A lone tryptophan, set on a strand in a patch rich in lysine and arginine, marked the binding site on the target, a bacterial GIY-YIG nuclease family protein. The binder was a helical minibinder of 87 residues. Nothing here was measured: every structure and every outcome was computed.

Target sequence, possibly one domain of the protein: MKNVTYILKCSDNSLYTGWTNDIKHRLKMHNEGKGAKYTRGRGPVELVYLEEFDTKQEAMSKEAKIKRLTRKEKLLLIENYQQEQKLNLEH

Starting binder: SEAAEKALDAKIVNGLGDYTLELEEADTLEEIEAIQKKYAKVVELAENAPNPEKFAMLVETSIDRVKEQAKLIIADELKKAAKKLNQ

A model of the two together, with the target as the first chain:
């Protein structure tokens, strides 16, 4: 399983930052309305940022760093991630 | 031994990771307290490890997650109370 740090965009445009070692399971839980307390009642949610790490420690550390960012800084991070994903679309 | 130290490190990291994931699911302050009790030994192991600096950020993150989750629960209760006062 890959350790990841992720950001969800909620239906009210709020941003939720998390980490997990099973992103498929975690997204399934959110989509079924069984996700974190923060995201319940704010569905549907959209995965807007994903970063993979070799260790849980790295993923948890990145989550902590992202949570300290302002909303504007998070949006820039997301924009850069999504631009990078577009460049890698054909792969 | 090197193998024993690696096993302890893995136990601490996995335990602190699981701790933060369970806290994310907590709906009540009682649930937070129960989760804190469940993981108290893992936190103690991290703080008393031969090199506790190795786990300092993870321990701090778990403390911050407790505070964060408690704030979400309290905010939700305040919203419910305010709604009742306006009825």
């Amino acid at each position: 399983m890959k350790n990841v740090t992720y950001i969800l965009k909620c239906s009210d445009n709020s941003l939720y930052t998390g980490w997990t070692n099973d992103i498929k399971h975690r997204l399934k839980m959110h989509n079924e309305g069984k996700g974190a307390k923060y995201t319940r009642g704010r569905g549907p949610v959209e995965l807007v940022y994903l970063e993979e790490f070799d260790t849980k420690q790295e993923a948890m550390s990145k989550e902590a760093k992202i949570k300290r960012l302002t909303r504007k800084e998070k949006l820039l991070l997301i924009e850069n991630y999504q631009q990078e994903q577009k460049l890698n679309l054909e792969h | 031994s090197e193998a024993a130290e690696k096993a302890l490190d893995a136990k601490i990291v996995n335990g602190l990771g699981d701790y933060t994931l369970e806290l994310e699911e907590a709906d009540t302050l009682e649930e937070i307290e129960a989760i804190q009790k469940k993981y108290a030994k893992v936190v103690e192991l991290a703080e008393n490890a031969p090199n506790p600096e190795k786990f300092a950020m993870l321990v701090e993150t778990s403390i911050d997650r407790v505070k964060e989750q408690a704030k979400l629960i309290i905010a939700d209760e305040l919203k419910k109370a305010a709604k009742k006062l306006n009825q």

Each variant was built on the template, meaning the best design up to that point, and compared with it.

E24W+E25Q was predicted to weaken affinity for the target. In the binder's first helix, Glu24 had packed against and hydrogen-bonded to target Tyr16, rested on Ala36, paired with Arg26 and made a backbone-to-backbone hydrogen bond with Lys37. Binder Glu25 had also formed a salt bridge to target Arg26. The variant could not be placed reliably on the target. Removing neighbouring acids from a basic surface was a plausible cause, although neither substitution was isolated. The template was kept.

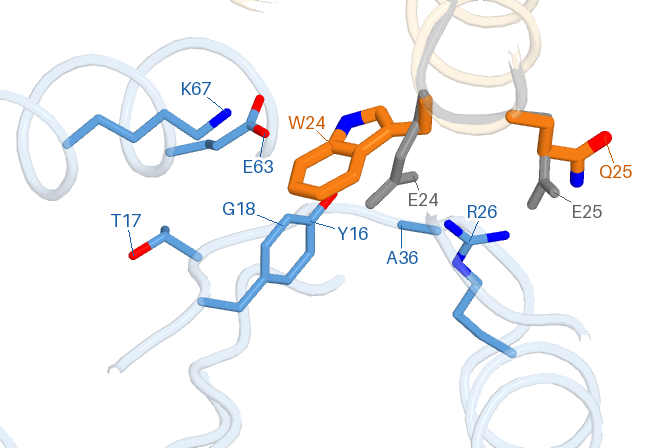
E24W+E25Q laid onto the template's pose, with old side chains in gray, new ones in orange and target residues, including Tyr16, Arg26 and Ala36, in blue. Each close-up shows one of several predicted models, with close polar atoms joined by dashes; a bond that most other predictions lack is treated as absent in the text.

Relative to the template, E60Q gave an equivalent predicted binder. Glu60, in the binder's third helix, had only grazed target Arg68, and glutamine made no lasting contact. There was apparently little to lose, and the substitution was not carried forward.

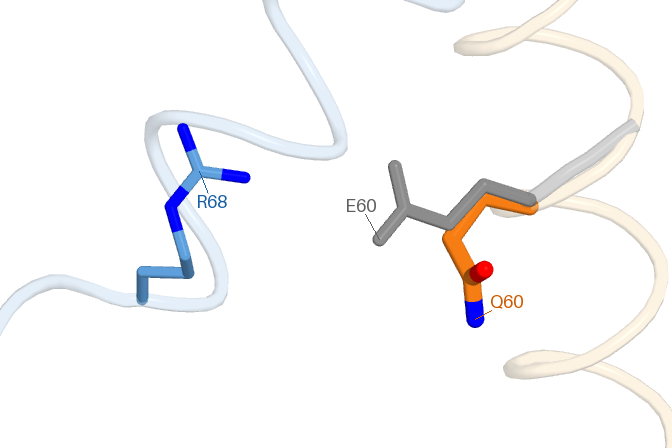
E60Q with target Arg68.

When R65K was applied, modelled binding persisted essentially unchanged. Binder Arg65, in the third helix, had formed a salt bridge with target Glu63 while lying near the positive charge of target Lys67. Lysine exchanged that bridge for a hydrogen bond to target Tyr16 and remained close to Lys67. One polar interaction seemed to stand in for another, with the likely repulsion unrelieved. The template retained arginine.

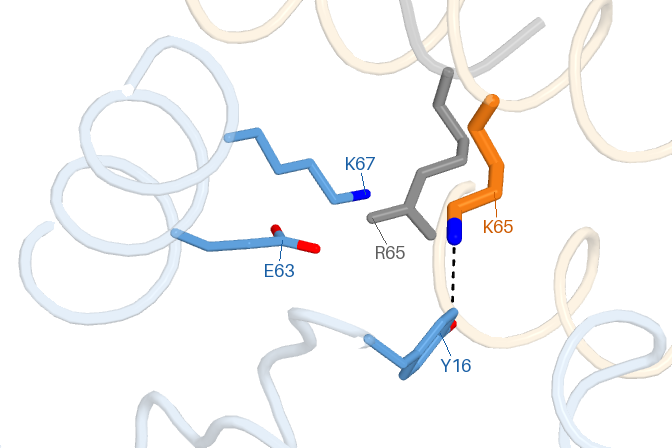
R65K with target Tyr16, Glu63 and Lys67.

With L16H+V59I in place, predicted binding stayed level. Position 16 of the binder's first helix brushed target Met60 as either leucine or histidine, and position 59 of its third helix had no stable partner on the target before or after. Both seemed too peripheral to matter much, and neither substitution was kept.

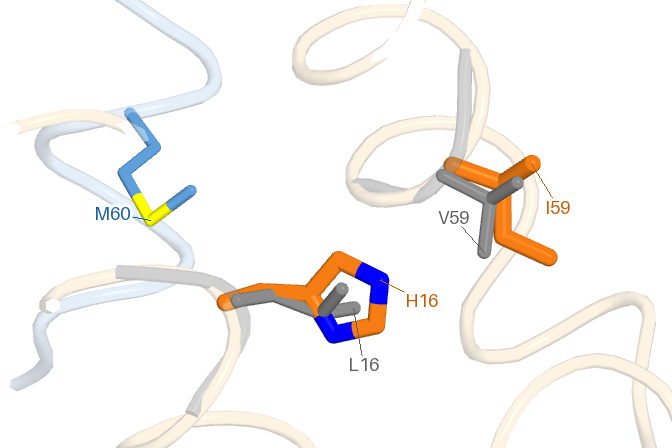
L16H+V59I with target Met60.

K79R left computed affinity about as it was. Neither lysine nor arginine at this position, late in the binder's third helix, engaged the target consistently, and the charge was conserved. The template did not change.

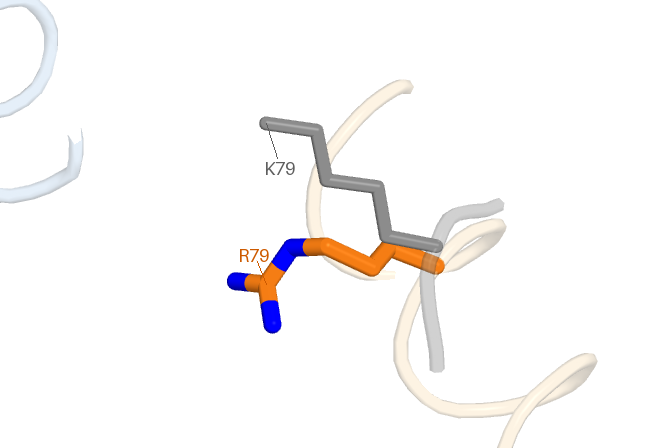
K79R, with the old binder laid onto the new pose and no target residue near enough to draw.

Compared with the template, E24L made a far poorer binder in the prediction, and no dependable bound arrangement emerged. Leucine could not reproduce the side-chain hydrogen bond of binder Glu24 to target Tyr16 or its salt bridge to target Arg26. Since binder Glu25 was untouched, this variant isolated position 24 and suggested that hydrophobic bulk could not replace a carboxylate there. Glutamate stayed.

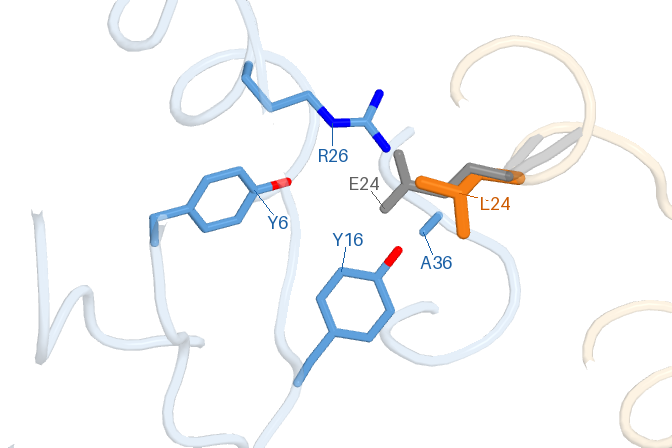
E24L laid onto the template's pose, with target Tyr6, Tyr16, Arg26 and Ala36.

When N14W+E25Y was applied, the binder's hold on the target was expected to weaken sharply. In the first helix, binder Asn14 had hydrogen-bonded to target Lys56, and binder Glu25 had paired with target Arg26. With large aromatic residues at both positions, the complex could not be modelled with confidence. Crowding or lost polar contacts might have been responsible, but the effect could not be divided between the substitutions. Both were dropped.

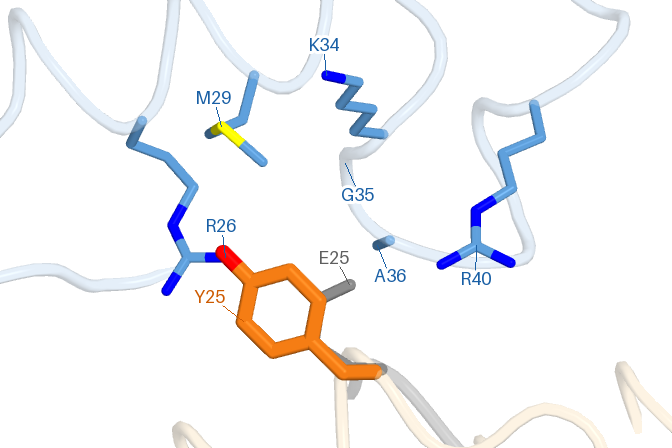
E25Y with target residues including Arg26, Gly35 and Arg40.

With E25L in place, computed binding held steady. Binder position 25 gave up its salt bridge to target Arg26, and the leucine settled against target Gly35. Either the bridge contributed little or the new packing made up for it. Unlike its neighbour at 24, this glutamate could be exchanged for leucine, though without benefit, so the template kept it.

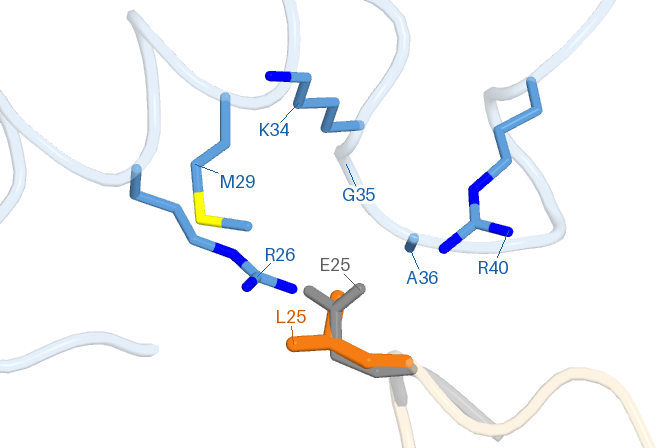
E25L with target residues including Arg26, Lys34, Gly35 and Arg40.

V66I had no appreciable effect on predicted affinity. Position 66 in the binder's third helix made no persistent contact with the target as valine or as the slightly larger isoleucine. Valine was retained.

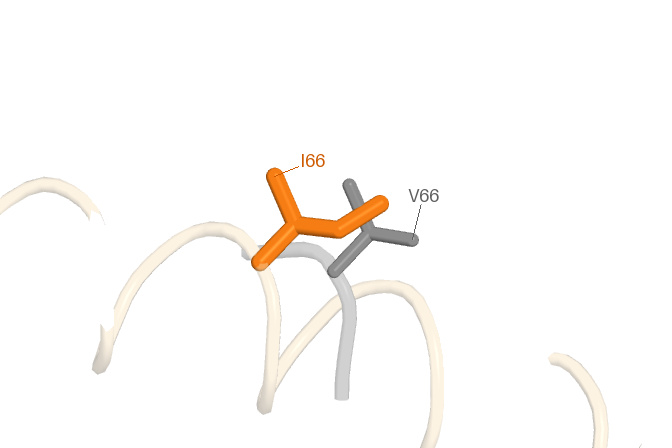
V66I, with no target residue close enough to be shown.

Relative to the template, L58F produced a comparable binder in the model. Binder Leu58, in the third helix, had lain against target Met60, and phenylalanine reached both Met60 and Gln57. Elsewhere, binder Asp18 gained a salt bridge to target Lys56 as binder Asn14 lost its hydrogen bond to that lysine, and binder Glu24 gained packing against target Arg26. The ring was accommodated, but the rearranged contacts brought no net advantage, and leucine stayed.

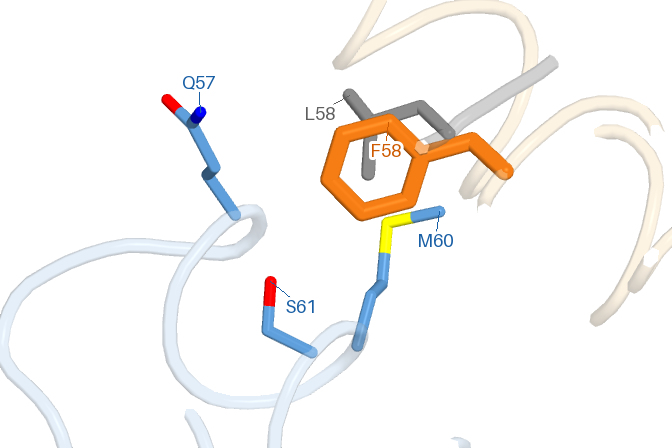
L58F with target Gln57, Met60 and Ser61.

When M57I+T61N was applied, predicted binding strengthened greatly. Both positions lay in the binder's third helix, facing a helix of the target. Binder Met57 had packed against target Ser61, whereas isoleucine covered Ser61, Ala64 and Lys65. Binder Thr61 had scarcely reached target Ala64, whereas asparagine packed against it and hydrogen-bonded to target Glu63 and Lys67. The hydrogen bond from binder Thr20 to target Trp19 was lost.

The branched isoleucine probably fitted the shallow surface around the small target side chains, while an amide, able to both donate and accept hydrogen bonds, suited an adjacent acid and base. Either substitution or both could have supplied the gain. The double variant became the template.

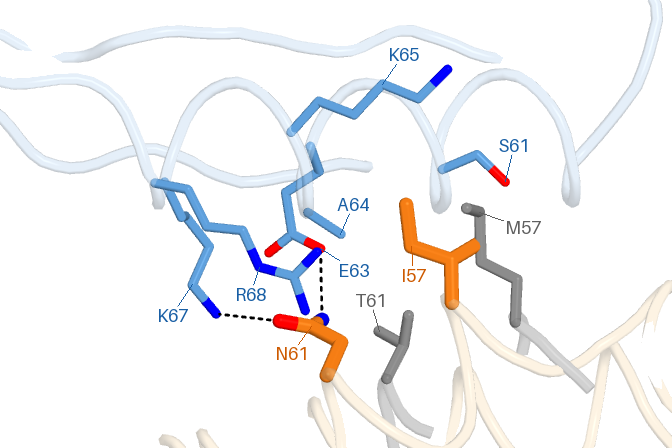
M57I+T61N with target residues including Ser61, Glu63, Ala64, Lys65 and Lys67.

With E24I+E25D in place, modelled binding fell steeply. Binder Ile24 still touched target Ala36 but lacked the glutamate's hydrogen bond to Tyr16, salt bridge to Arg26 and backbone bond to Lys37. Binder Asp25 preserved a salt bridge to target Arg26, though not the backbone hydrogen bond that Glu25 made to target Arg40 in this template. Farther away, binder Ile57 lost target Ser61 and binder Asn61 lost its bond to target Lys67, while binder Thr20 regained target Trp19.

The pair was rejected. Although the substitutions came together, the result agreed with E24L, and it suggested that an acid next door could not cover for the loss of binder Glu24.

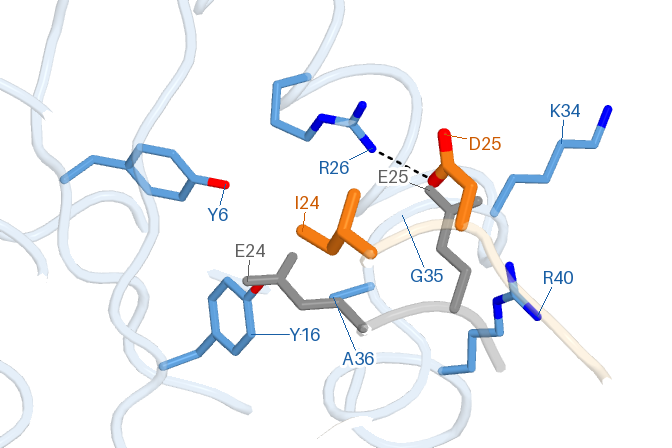
E24I+E25D with target residues including Tyr16, Arg26, Ala36 and Arg40.

I73V improved predicted affinity for the target. This residue of the binder's third helix packed against target Lys37 both before and after. Valine, shorter by one carbon, may have sat more comfortably beside the lysine's aliphatic stem, but the contacts themselves did not explain the gain. I73V joined M57I+T61N in the template.

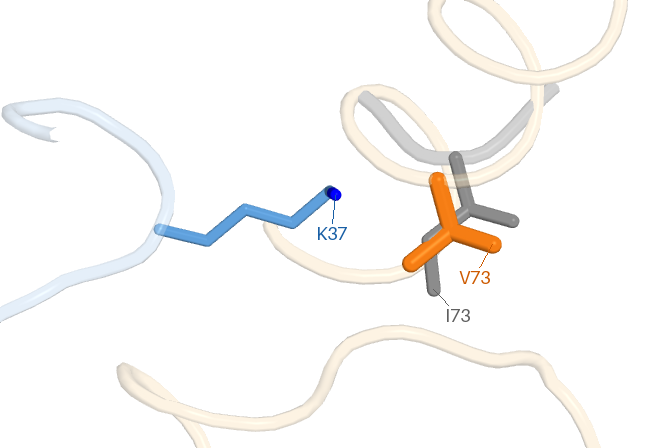
I73V with target Lys37.

Relative to that template, N14S+L72F was computed to be a much poorer binder. Binder Ser14, shorter than asparagine, lost the hydrogen bond to target Lys56 and only skimmed it. In the third helix, binder Phe72 packed against target Tyr38 as leucine had. However, binder Val73 lost its packing against target Lys37, and binder Lys80 came near that same positive charge.

The Asn14 bond had disappeared without penalty in L58F, but there binder Asp18 had taken over target Lys56. Here an unreplaced bond, a disturbance around target Lys37, or both could have done the damage. Neither substitution was kept.

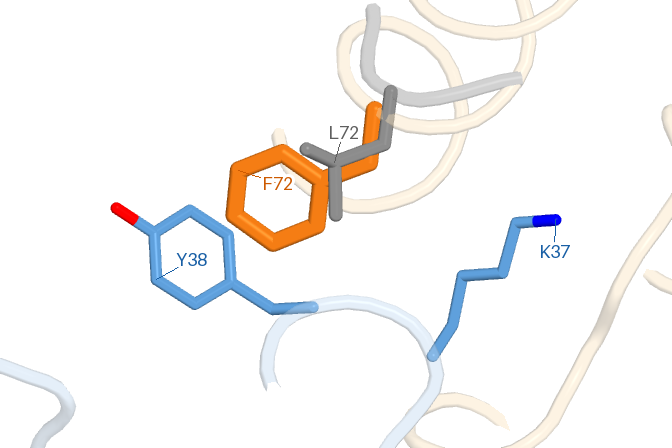
L72F with target Lys37 and Tyr38.

When R65T was applied, binding was predicted to strengthen. In the template, binder Arg65 had hydrogen-bonded to target Tyr16 and paired with Glu63, at the price of lying near Lys67. Threonine made no sustained contact at all. Binder Glu24 now formed a salt bridge with target Lys67, although it also approached the like charge of Glu63 and let go of Arg26 and Ala36. Binder Val13 gained packing against target Met60, and binder Leu21 left target Trp19.

Because lysine at binder position 65 had made no difference on an earlier template, the benefit plausibly came from removing a long, positive side chain, which would ease repulsion and free target Lys67 for binder Glu24. R65T was carried forward.

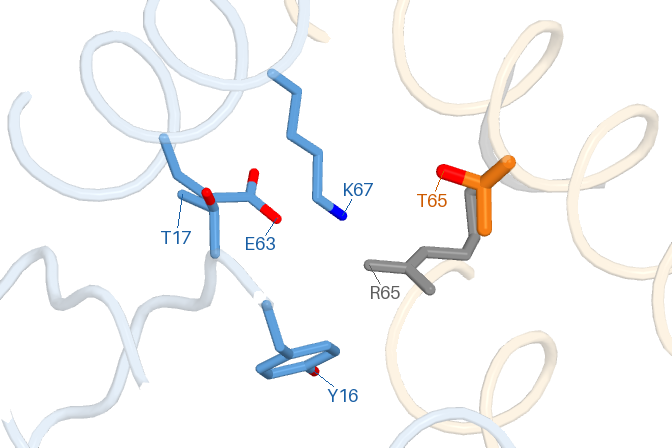
R65T with target Tyr16, Thr17, Glu63 and Lys67.

With V13K in place, expected binding dropped sharply. Binder Val13, in the first helix, had nestled among target Lys56, Gln57 and Met60, and the lysine variant yielded no trustworthy complex. A long cationic side chain probably spoiled this compact packing and was repelled by target Lys56. Valine stayed.

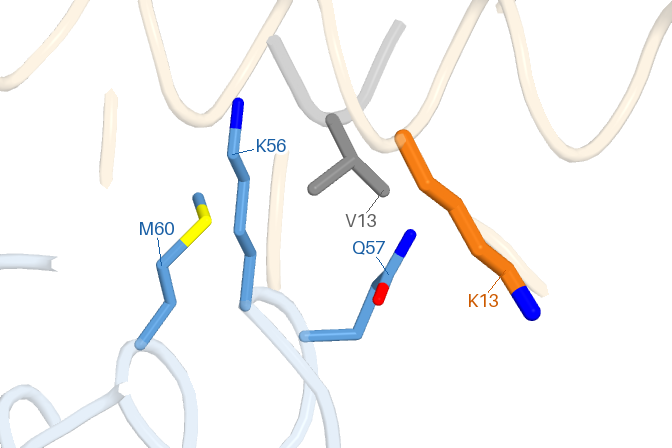
V13K with target Lys56, Gln57 and Met60.

The best design overall therefore carried M57I+T61N+R65T+I73V. It was predicted to bind far better than the starting binder, and its interface was modelled with confidence.

Final binder: SEAAEKALDAKIVNGLGDYTLELEEADTLEEIEAIQKKYAKVVELAENAPNPEKFAILVENSIDTVKEQAKLVIADELKKAAKKLNQ

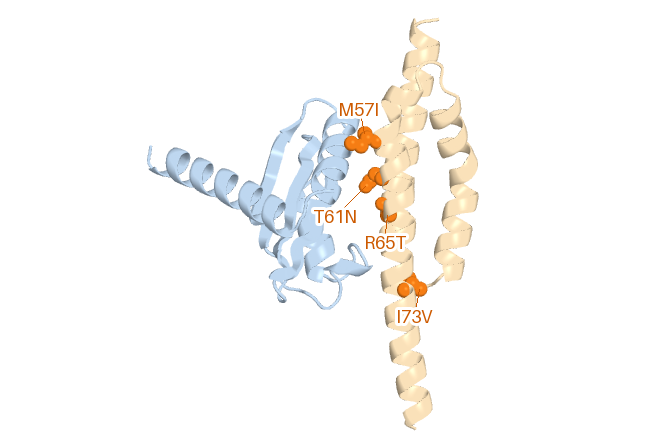
The whole final complex, with the target in pale blue, the binder in pale orange and the side chains that differ from the start as orange spheres.

Taken together, the predictions favored a binder anchored by glutamate at position 24, hydrogen-bonded to target Tyr16, joined backbone to backbone with target Lys37 and paired with a basic target residue, finally Lys67. The first helix also did best with a compact hydrophobic Val13 against target Lys56, Gln57 and Met60, accompanied by Asn14 bonded to Lys56. Along the binder's third helix, the favored combination was branched Ile57 with the amide Asn61, both packed around target Ala64, although the hydrogen bonds of Asn61 did not persist in the final model. Short, neutral threonine was preferred at binder position 65 and valine at 73, while leucine and phenylalanine served about equally at 58 against target Met60.

Acids met much of the remaining basic surface in the final model: binder Asp27 paired with target Lys37 and Arg40, binder Asp76 with target Lys37, and binder Glu60 with target Arg68. The two aspartates were never varied, and E60Q had been neutral on the starting template, so the worth of these bridges remained uncertain. Binder positions 16, 59, 66 and 79 were indifferent to the substitutions tried, and 25 accepted leucine. The predictions disfavored hydrophobic replacements for binder Glu24, lysine at 13 and a long positive side chain at 65 beside target Lys67. They also disfavored N14W+E25Y and N14S+L72F, whose individual substitutions were never separated.